# A minibinder against a DUF4783 domain-containing protein: worked designs

The target is a DUF4783 domain-containing protein from Salinivirgaceae.

Target sequence: MLKQIGTVLLLITAFHLHSQTALEMPKKLDLGIKKGDASIVARFFNENLEMAIEGDENIYSARQAEFVLQKFFRAHKPKSFYINHQGGKTNTSYIIGTLSTENGSFKMILLLKKSDISVKIHQLRIENE

Starting binder sequence: MEDEEEKKEKRRKRREFRIRKKMEMIEIVKEAGDDSEDVKEFLKLLKKELKKLEKKIKEEEKR

Here is the predicted structure of the unmutated complex.
Amino acid sequence: MLKQIGTVLLLITAFHLHSQTALEMPKKLDLGIKKGDASIVARFFNENLEMAIEGDENIYSARQAEFVLQKFFRAHKPKSFYINHQGGKTNTSYIIGTLSTENGSFKMILLLKKSDISVKIHQLRIENE
Amino acid sequence: MEDEEEKKEKRRKRREFRIRKKMEMIEIVKEAGDDSEDVKEFLKLLKKELKKLEKKIKEEEKR
Repeated sequence: MLKQIGTVLLLITAFHLHSQTALEMPKKLDLGIKKGDASIVARFFNENLEMAIEGDENIYSARQAEFVLQKFFRAHKPKSFYINHQGGKTNTSYIIGTLSTENGSFKMILLLKKSDISVKIHQLRIENE
Repeated sequence: MEDEEEKKEKRRKRREFRIRKKMEMIEIVKEAGDDSEDVKEFLKLLKKELKKLEKKIKEEEKR
């Protein structure tokens, strides 16, 4: 009886360690990407973020990044977004996904960081596949 | 009005800040231990960008 209780406790502990995962992508952010709604996505922008859309990486304010992303979504209306890989820690994650649009598929990469109570995008990349 | 030395110092501090941020991103990706090709490619890109930033600071210090 005492050995069985000890075995169950070990399995529960091991299960919790195995279940620790990276910071999850907020559902509203996922919806904003799938709808091609730059204003919804921009609610998650850090005050300044690194952004690379179809080329050069640069540092943008949240408003500048919203404008750049809006132009991209207008030129390439999203149809779906599939997450290929994600990982990281409790307060950080990277997400690599495929953004399918009306006129092409793109690799989309996000770097998310949790600060206090909010999740923010610190890097956004969109590259042709 | 700012002189040229103050402007150079501000640019250097911004690049140093970007280097620290890039190193943090690289560490996050490395610590996940994901050996997939997509993650390896992303890590390679981050390292390439880090080297570009370091090169720019070194070039500015020579001036």

All structures and outcomes here are computed, not measured: each reported effect rests on how a structure prediction model scores the interface.

1. Q: With respect to the target, would you kindly let me know whether the D34E, D38A variant is predicted to be an improvement on the running best, here the starting design? Asp34 sits in the binder's loop and Asp38 on its second helix.

A: No, a large step backward is predicted. Asp38 hydrogen-bonds to the target's His85, packs against His85 and Ile96, and forms a salt bridge with Lys107, while Asp34 only grazes His85 and Tyr94. The new design has no reliable predicted pose, so its contacts can't be read. Probably the uncharged Ala38 matters, since it cannot pair with Lys107, but the two swaps are not separated. The start remains the running best.

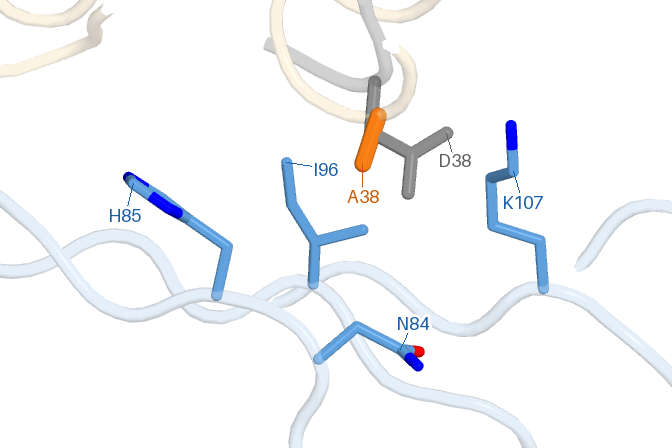
Close-up of D38A, with the old side chain in gray, the new one in orange and the target's Asn84, His85, Ile96 and Lys107 in blue. Here and below, any dashes link polar atoms that lie close in one sampled model; a bond that most other predictions lack is treated as absent in the text.

2. Q: True or false: with K22E (first helix) and V39K (second helix), the binder is predicted no longer to bind the target as well as the running best.

A: True, it is predicted to bind far less well. Lys22 forms salt bridges with the target's Glu50 and Glu57, despite lying near the like-charged Arg125. Val39 packs on His85 and Tyr94. The model settles on no dependable pose for the new pair. A likely factor is that Glu22 sets a negative charge against two target acids. Neither swap is kept.

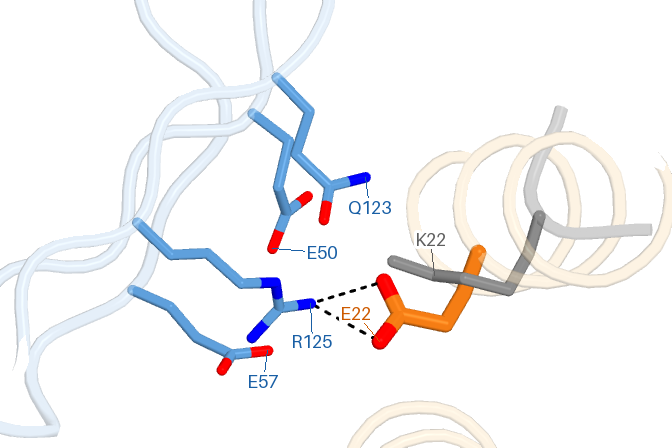
Close-up of K22E with the target's Glu50, Glu57, Gln123 and Arg125.

3. Q: We would like to know, if possible, whether the R14Y, D38E variant should be considered a downgrade from the running best. Position 14 is on the first helix.

A: No, an upgrade, by prediction. Arg14 has no steady target contact, and Tyr14 merely brushes Ile59. Glu38 still packs on Ile96 but loses the modelled hydrogen bond to His85 and the salt bridge with Lys107. Elsewhere, Ile28 gains packing on Lys113, while Glu31 loses its packing and salt bridge with Lys89. These contacts do not explain the gain. Both swaps carry forward in the new running best.

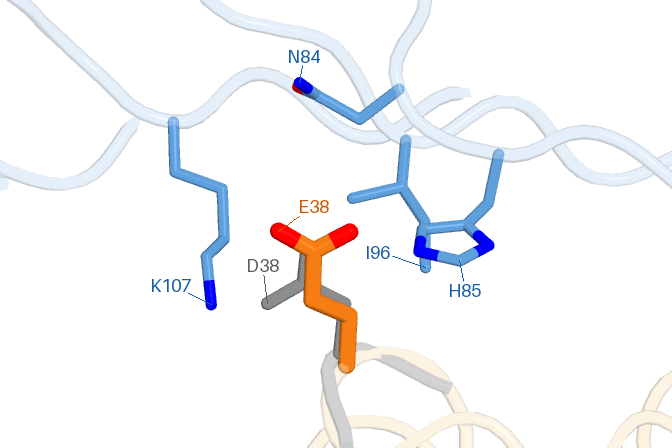
Close-up of D38E with the target's Asn84, His85, Ile96 and Lys107.

4. Q: Does predicted binding survive R18K, on the first helix, and V39F intact?

A: No, it is predicted to weaken. Arg18 has a salt bridge with the target's Glu57 and packs on Ile59; Lys18 keeps only the packing. Phe39 stays against Tyr94 but loses His85. Two gains don't rescue the design: Lys21 packs on Ile59, and Ala32 makes a backbone-to-backbone hydrogen bond with Gly88. Perhaps phenylalanine is too bulky for valine's place. The running best is unchanged.

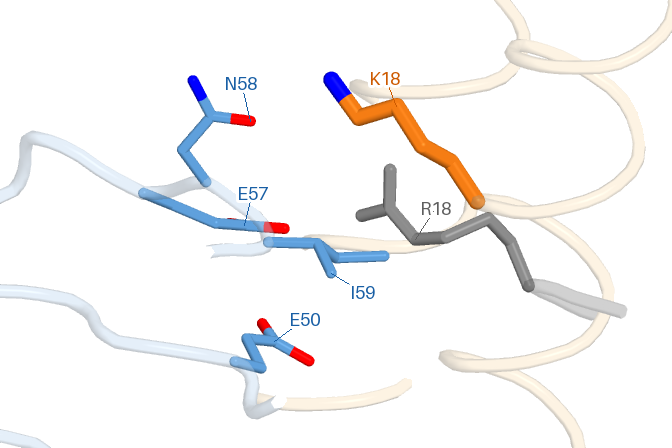
Close-up of R18K with the target's Glu50, Glu57, Asn58 and Ile59.

5. Q: With respect to the target, would you kindly let me know whether the R18H, E49H variant is predicted to be an improvement on the running best? Position 49 is on the second helix.

A: No, the two are predicted to be roughly equal. Arg18 gives up its salt bridge with Glu57, but His18 hydrogen-bonds to Glu50 and packs on Glu57, Asn58 and Ile59. Glu49 loses a salt bridge with Arg125 and its crowding by Glu50 and Glu57; His49 hydrogen-bonds to Glu57 and still packs there. Tyr14 also gains packing on Ile59 and a hydrogen bond to its backbone, and Ala32 packs on Gly88. The new polar contacts may offset the lost charge pairs. The swaps are not carried forward.

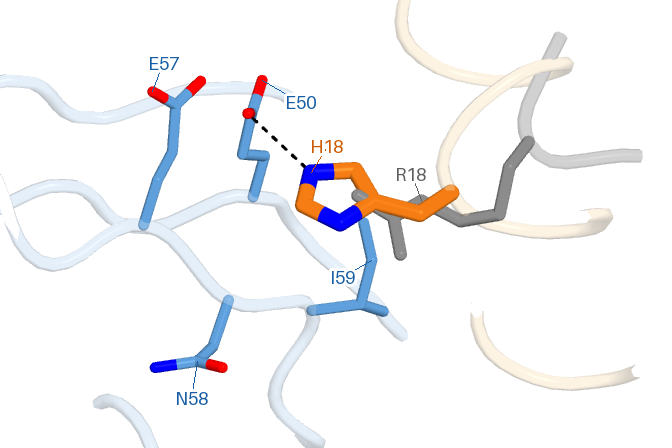
Close-up of R18H with the target's Glu50, Glu57, Asn58 and Ile59.

6. Q: True or false: with E24D and E31D on the first helix and E38M and V39P on the second, the binder is predicted no longer to bind the target as well as the running best.

A: True, it is predicted to bind less well. Glu24 has a salt bridge with the target's Lys113, which Asp24 only grazes. Asp31 gains one with Lys89. Met38 adds His85 and Tyr94 to Ile96, whereas Pro39 keeps His85 but loses Tyr94. Phe42 gains Ile96, yet Arg18 loses its salt bridge with Glu57, Glu41 its salt bridge with Lys107, and Asp34 its hydrogen bond to Tyr94. The net loss of charge pairs probably costs more than the added packing brings. All four swaps are dropped.

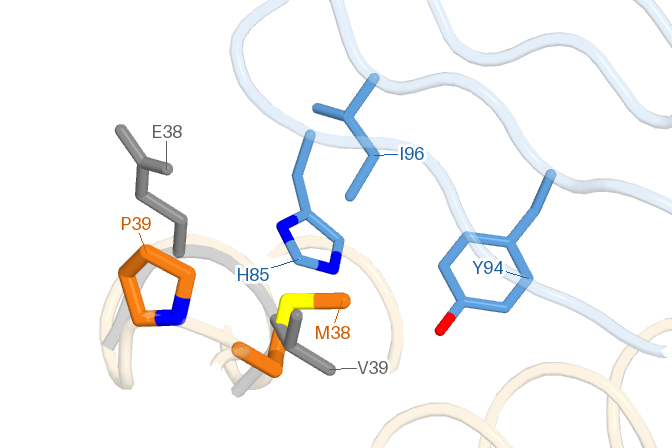
Close-up of E38M and V39P, the old binder laid onto the new pose, with the target's His85, Tyr94 and Ile96.

7. Q: We would like to know, if possible, whether the R18E, E38D variant should be considered a downgrade from the running best.

A: Yes, a predicted downgrade. Arg18 pairs with the target's Glu57 and packs on Ile59, but Glu18 only skims Ile59. Asp38 keeps Glu38's packing on Ile96. Glu31 gains a salt bridge with Lys89, and Ile28 loses Lys113. A plausible reason is that Glu18 brings negative charge towards the acidic Glu57. The running best stands.

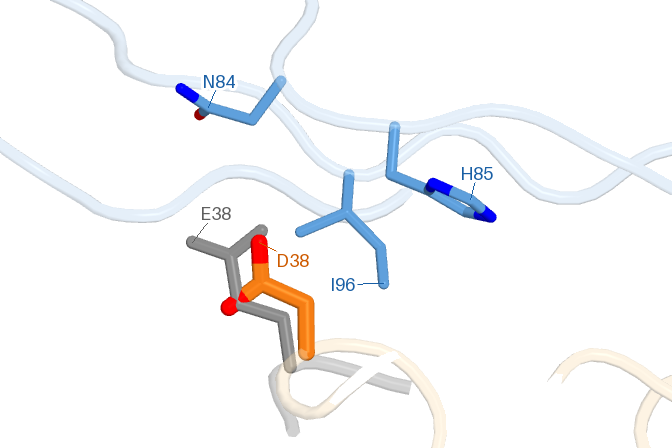
Close-up of E38D with the target's Asn84, His85 and Ile96.

8. Q: Does predicted binding survive R18V and K22I, both on the first helix, intact?

A: No, it is predicted to weaken greatly. Val18 keeps the packing on Ile59 but not the salt bridge with Glu57. Lys22 had salt bridges with Glu50 and Glu57; Ile22 just grazes them and Arg125. Tyr14 gains packing on Asn58 and Ile59 and a hydrogen bond to the backbone of Ile59. Met25 loses Glu50, Ile28 loses Lys113, and Glu41 loses its salt bridge with Lys107. Uncharged side chains cannot pair with the target's acids, which probably hurts. Neither swap is retained.

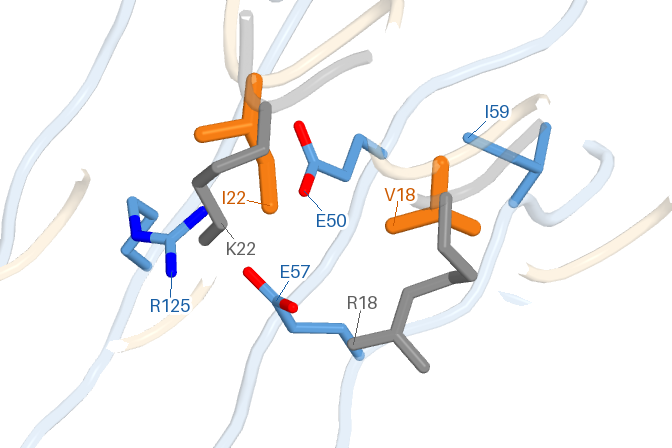
Close-up of R18V and K22I, the old binder laid onto the new pose, with the target's Glu50, Glu57, Ile59 and Arg125.

9. Q: With respect to the target, would you kindly let me know whether the D34A, S36K, V39W variant is predicted to be an improvement on the running best? Positions 34 and 36 are in the loop.

A: No, a large step backward is predicted. In the running best, Asp34 hydrogen-bonds to the target's Tyr94, Ser36 hydrogen-bonds to His85, and Val39 packs on both. With the three swaps, the model offers no trustworthy pose to compare. Tryptophan is much larger than valine and may not fit, though the blame can't be divided. The running best stays.

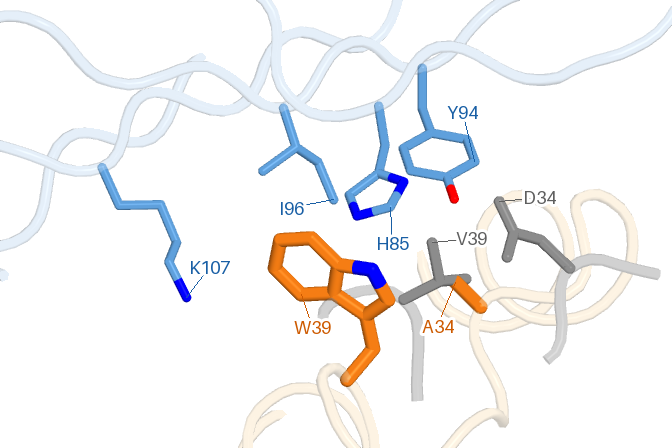
Close-up of V39W and D34A with the target's His85, Tyr94, Ile96 and Lys107.

10. Q: True or false: with K22I, E38A and V39P, the binder is predicted no longer to bind the target as well as the running best.

A: True, it is predicted to bind less well. Lys22's salt bridges with Glu50 and Glu57 vanish, and Ile22 has no steady target contact. Ala38 still packs on Ile96, and Pro39 on His85 and Tyr94. Tyr14 gains a hydrogen bond to the backbone of Glu57, Arg18 trades Ile59 for Glu57, and Val29 gains Tyr94. Met25 loses Glu50 and Ile28 loses Lys113. The missing positive charge at 22 is a likely contributor. Nothing is carried forward.

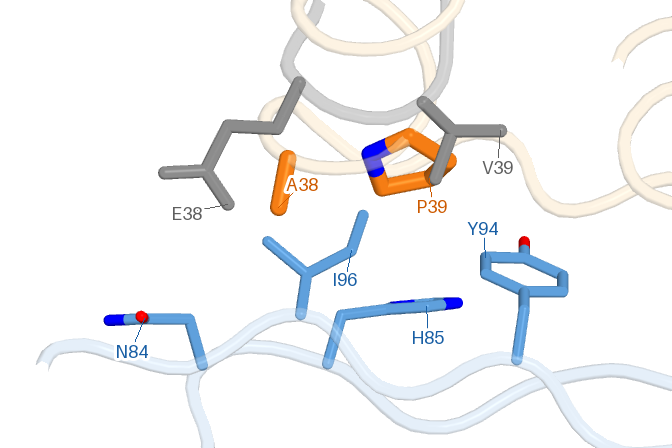
Close-up of V39P and E38A with the target's Asn84, His85, Tyr94 and Ile96.

11. Q: We would like to know, if possible, whether the K22A, D34N variant should be considered a downgrade from the running best.

A: Yes, a large predicted downgrade. Lys22 bridges the target's Glu50 and Glu57, and Asp34 hydrogen-bonds to Tyr94. The new design's pose is too uncertain to show what replaces them. Ala22 has no charge to offer the two acids, a probable factor, but the effect of D34N cannot be isolated. Both swaps are set aside.

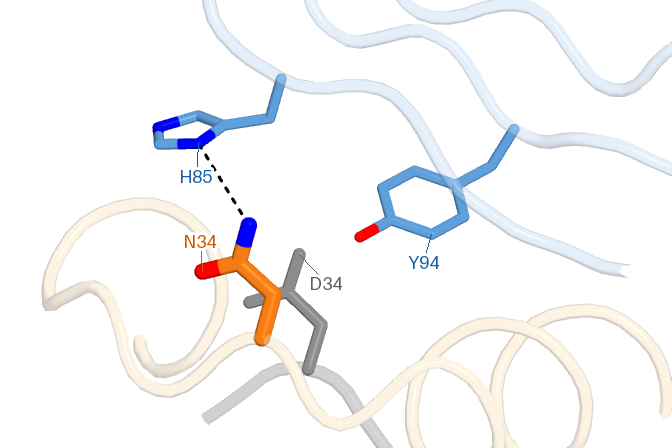
Close-up of D34N with the target's His85 and Tyr94.

12. Q: Does predicted binding survive V29T, on the first helix, and E38T intact?

A: No, it is predicted to weaken greatly. Val29 lightly touches Tyr94, while Thr29 lightly touches Leu111; Thr38 keeps the packing on Ile96. Lys21 gains Ile59 and Phe42 gains Arg125. Met25 trades Glu50 and Leu111 for His122, and Glu41 loses its salt bridge with Lys107. The contacts at the swapped positions change too little to explain so large a drop. The running best holds.

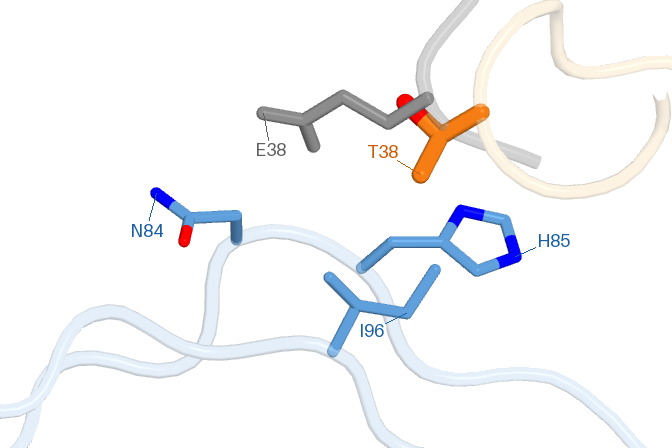
Close-up of E38T with the target's Asn84, His85 and Ile96.

13. Q: With respect to the target, would you kindly let me know whether the R18K, I28V variant is predicted to be an improvement on the running best? Both positions are on the first helix.

A: Yes, a predicted improvement. Lys18 packs on Glu57 and Ile59, though Arg18's salt bridge with Glu57 is gone. Ile28 packs on Thr92 and Lys113; Val28 packs on Thr92, Ser93, Tyr94 and Leu111. Tyr14 gains packing on Ile59 and a hydrogen bond to its backbone, and Lys21's backbone hydrogen-bonds to Gln123. Met25 loses Glu50, while Asp34 and Val39 lose Tyr94. The smaller valine may fit this surface better. Both swaps join the running best.

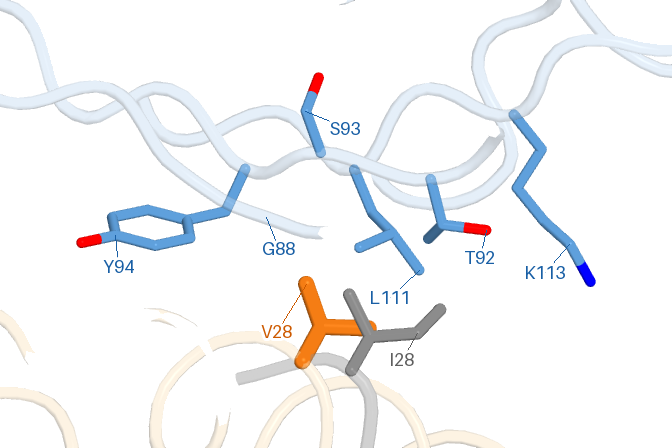
Close-up of I28V with the target's Gly88, Thr92, Ser93, Tyr94, Leu111 and Lys113.

14. Q: True or false: with K21I and A32S on the first helix and L45K on the second, the binder is predicted no longer to bind the target as well as the running best.

A: False; it is predicted to bind better now. Ile21 keeps packing on Gln123 but loses the backbone hydrogen bond. Ser32 keeps Gly87 and Tyr94 and adds a hydrogen bond to Tyr94. Leu45 only grazes Arg125 and Glu127, whereas Lys45 forms a salt bridge with Glu127 despite nearby Arg125. Phe17 gains Leu49 and Val28 gains Gly88; Lys18 loses Glu57, Lys22 its salt bridge with Glu50, and Glu24 its packing on Leu111. The new polar contacts may help. All three swaps carry forward.

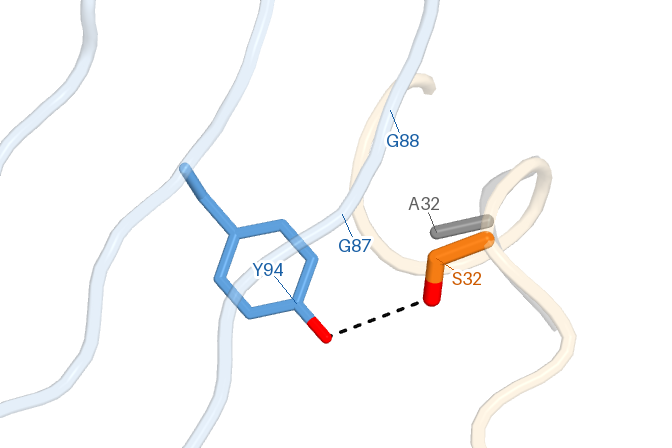
Close-up of A32S with the target's Gly87, Gly88 and Tyr94.

15. Q: We would like to know, if possible, whether the V39E, E49N variant should be considered a downgrade from the running best.

A: Yes, a predicted downgrade. Val39 packs on His85, while Glu39 instead packs on and hydrogen-bonds to Tyr94. Glu49's salt bridge with Arg125 disappears, and Asn49 has no steady contact. Ile21 gains Glu50, Ile59 and a backbone hydrogen bond to Gln123, but Phe17 loses Leu49, Lys18 loses Ile59 and Val28 loses Gly88. A charged side chain may suit position 39 poorly. The running best is unchanged.

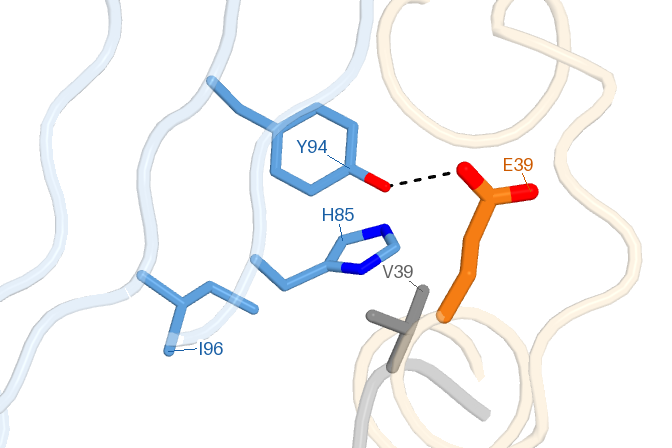
Close-up of V39E with the target's His85, Tyr94 and Ile96.

16. Q: Does predicted binding survive K22R and E24D, both on the first helix, intact?

A: Yes, and it is predicted to improve. Lys22 has a salt bridge with Glu57 alone; Arg22 has one with both Glu50 and Glu57, still near Arg125. Asp24 keeps Glu24's salt bridge with Lys113 but not its packing. Glu49 also no longer crowds the like-charged Glu57. The extra charge pair at 22 plausibly contributes. Both swaps enter the running best.

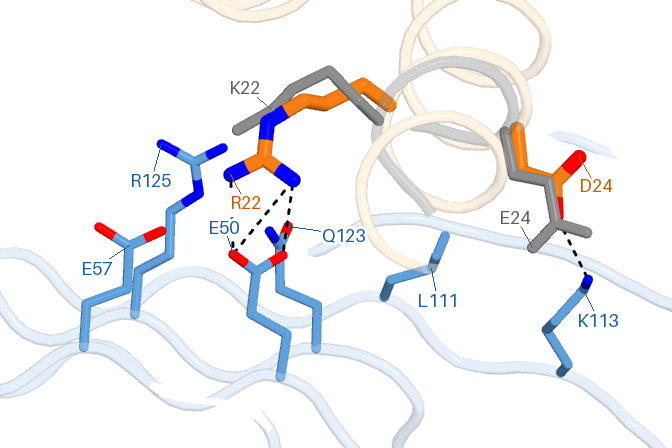
Close-up of K22R and E24D with the target's Glu50, Glu57, Leu111, Lys113, Gln123 and Arg125.

17. Q: With respect to the target, would you kindly let me know whether the R12I, E16Q, E27D, D34N variant is predicted to be an improvement on the running best? The first three positions are on the first helix, the last in the loop.

A: Yes, a predicted improvement. Positions 12 and 16 have no steady target contact before or after. Asp27 keeps Glu27's salt bridge with Lys89 but not its packing, and Asn34 keeps Asp34's hydrogen bond to His85. Phe17 gains Asn48 and Ile21 gains Leu111, while Lys18 loses Ile59 and Glu49 its salt bridge with Arg125. The contacts do not single out a cause. All four swaps are kept.

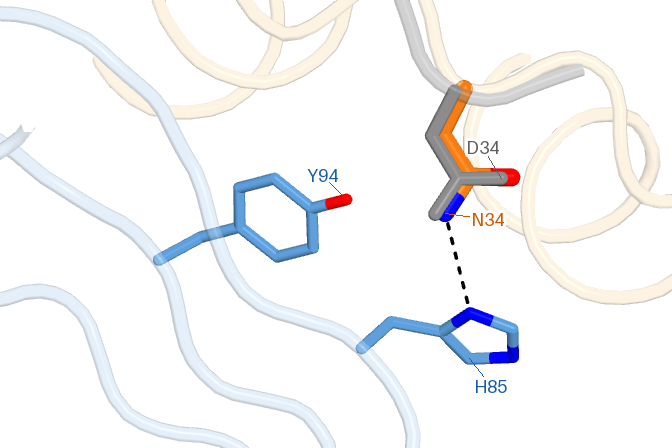
Close-up of D34N with the target's His85 and Tyr94.

This last variant is the overall best, and it is predicted to be far better than the start.

Final binder sequence: MEDEEEKKEKRIKYRQFKIRIRMDMIDVVKESGNDSEEVKEFLKKLKKELKKLEKKIKEEEKR

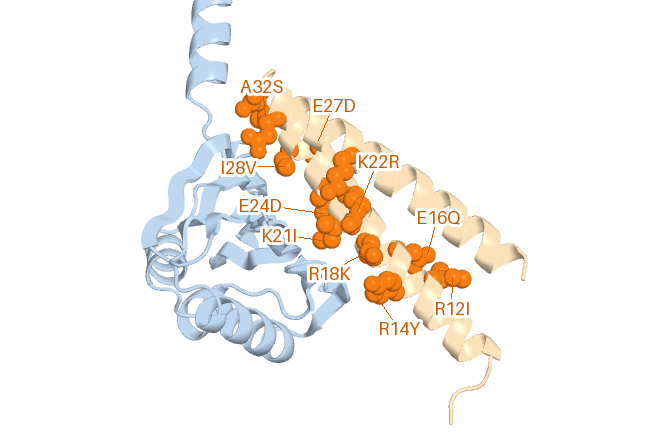
The whole final complex, with the target in pale blue, the binder in pale orange and the side chains that differ from the start as orange spheres.

What does this target want from a binder? Every design combines swaps, so these lessons are what the predictions favor, not proven effects of single residues. On the first helix, position 22 favors a positive charge facing Glu50 and Glu57: arginine is in the final design, while glutamate, isoleucine and alanine appear only in weaker ones. Position 18 favors lysine or arginine, with histidine tolerated; glutamate and valine fare worse. Acids at 24 and 27 suit Lys113 and Lys89. Nonpolar Phe17, Ile21 and Val28 pack along the strands, and Ser32 adds a hydrogen bond to Tyr94.

On the second helix, position 39 favors valine against His85: lysine, phenylalanine, proline, tryptophan and glutamate all appear in weaker designs. Position 38 favors glutamate, which in the final model reaches both His85 and Lys107. Lys45 pairs with Glu127. Position 34 stays uncertain, since asparagine appears in both a much weaker design and the best one. The main things to avoid are negative or uncharged side chains facing Glu50 and Glu57, and bulky or charged ones at position 39.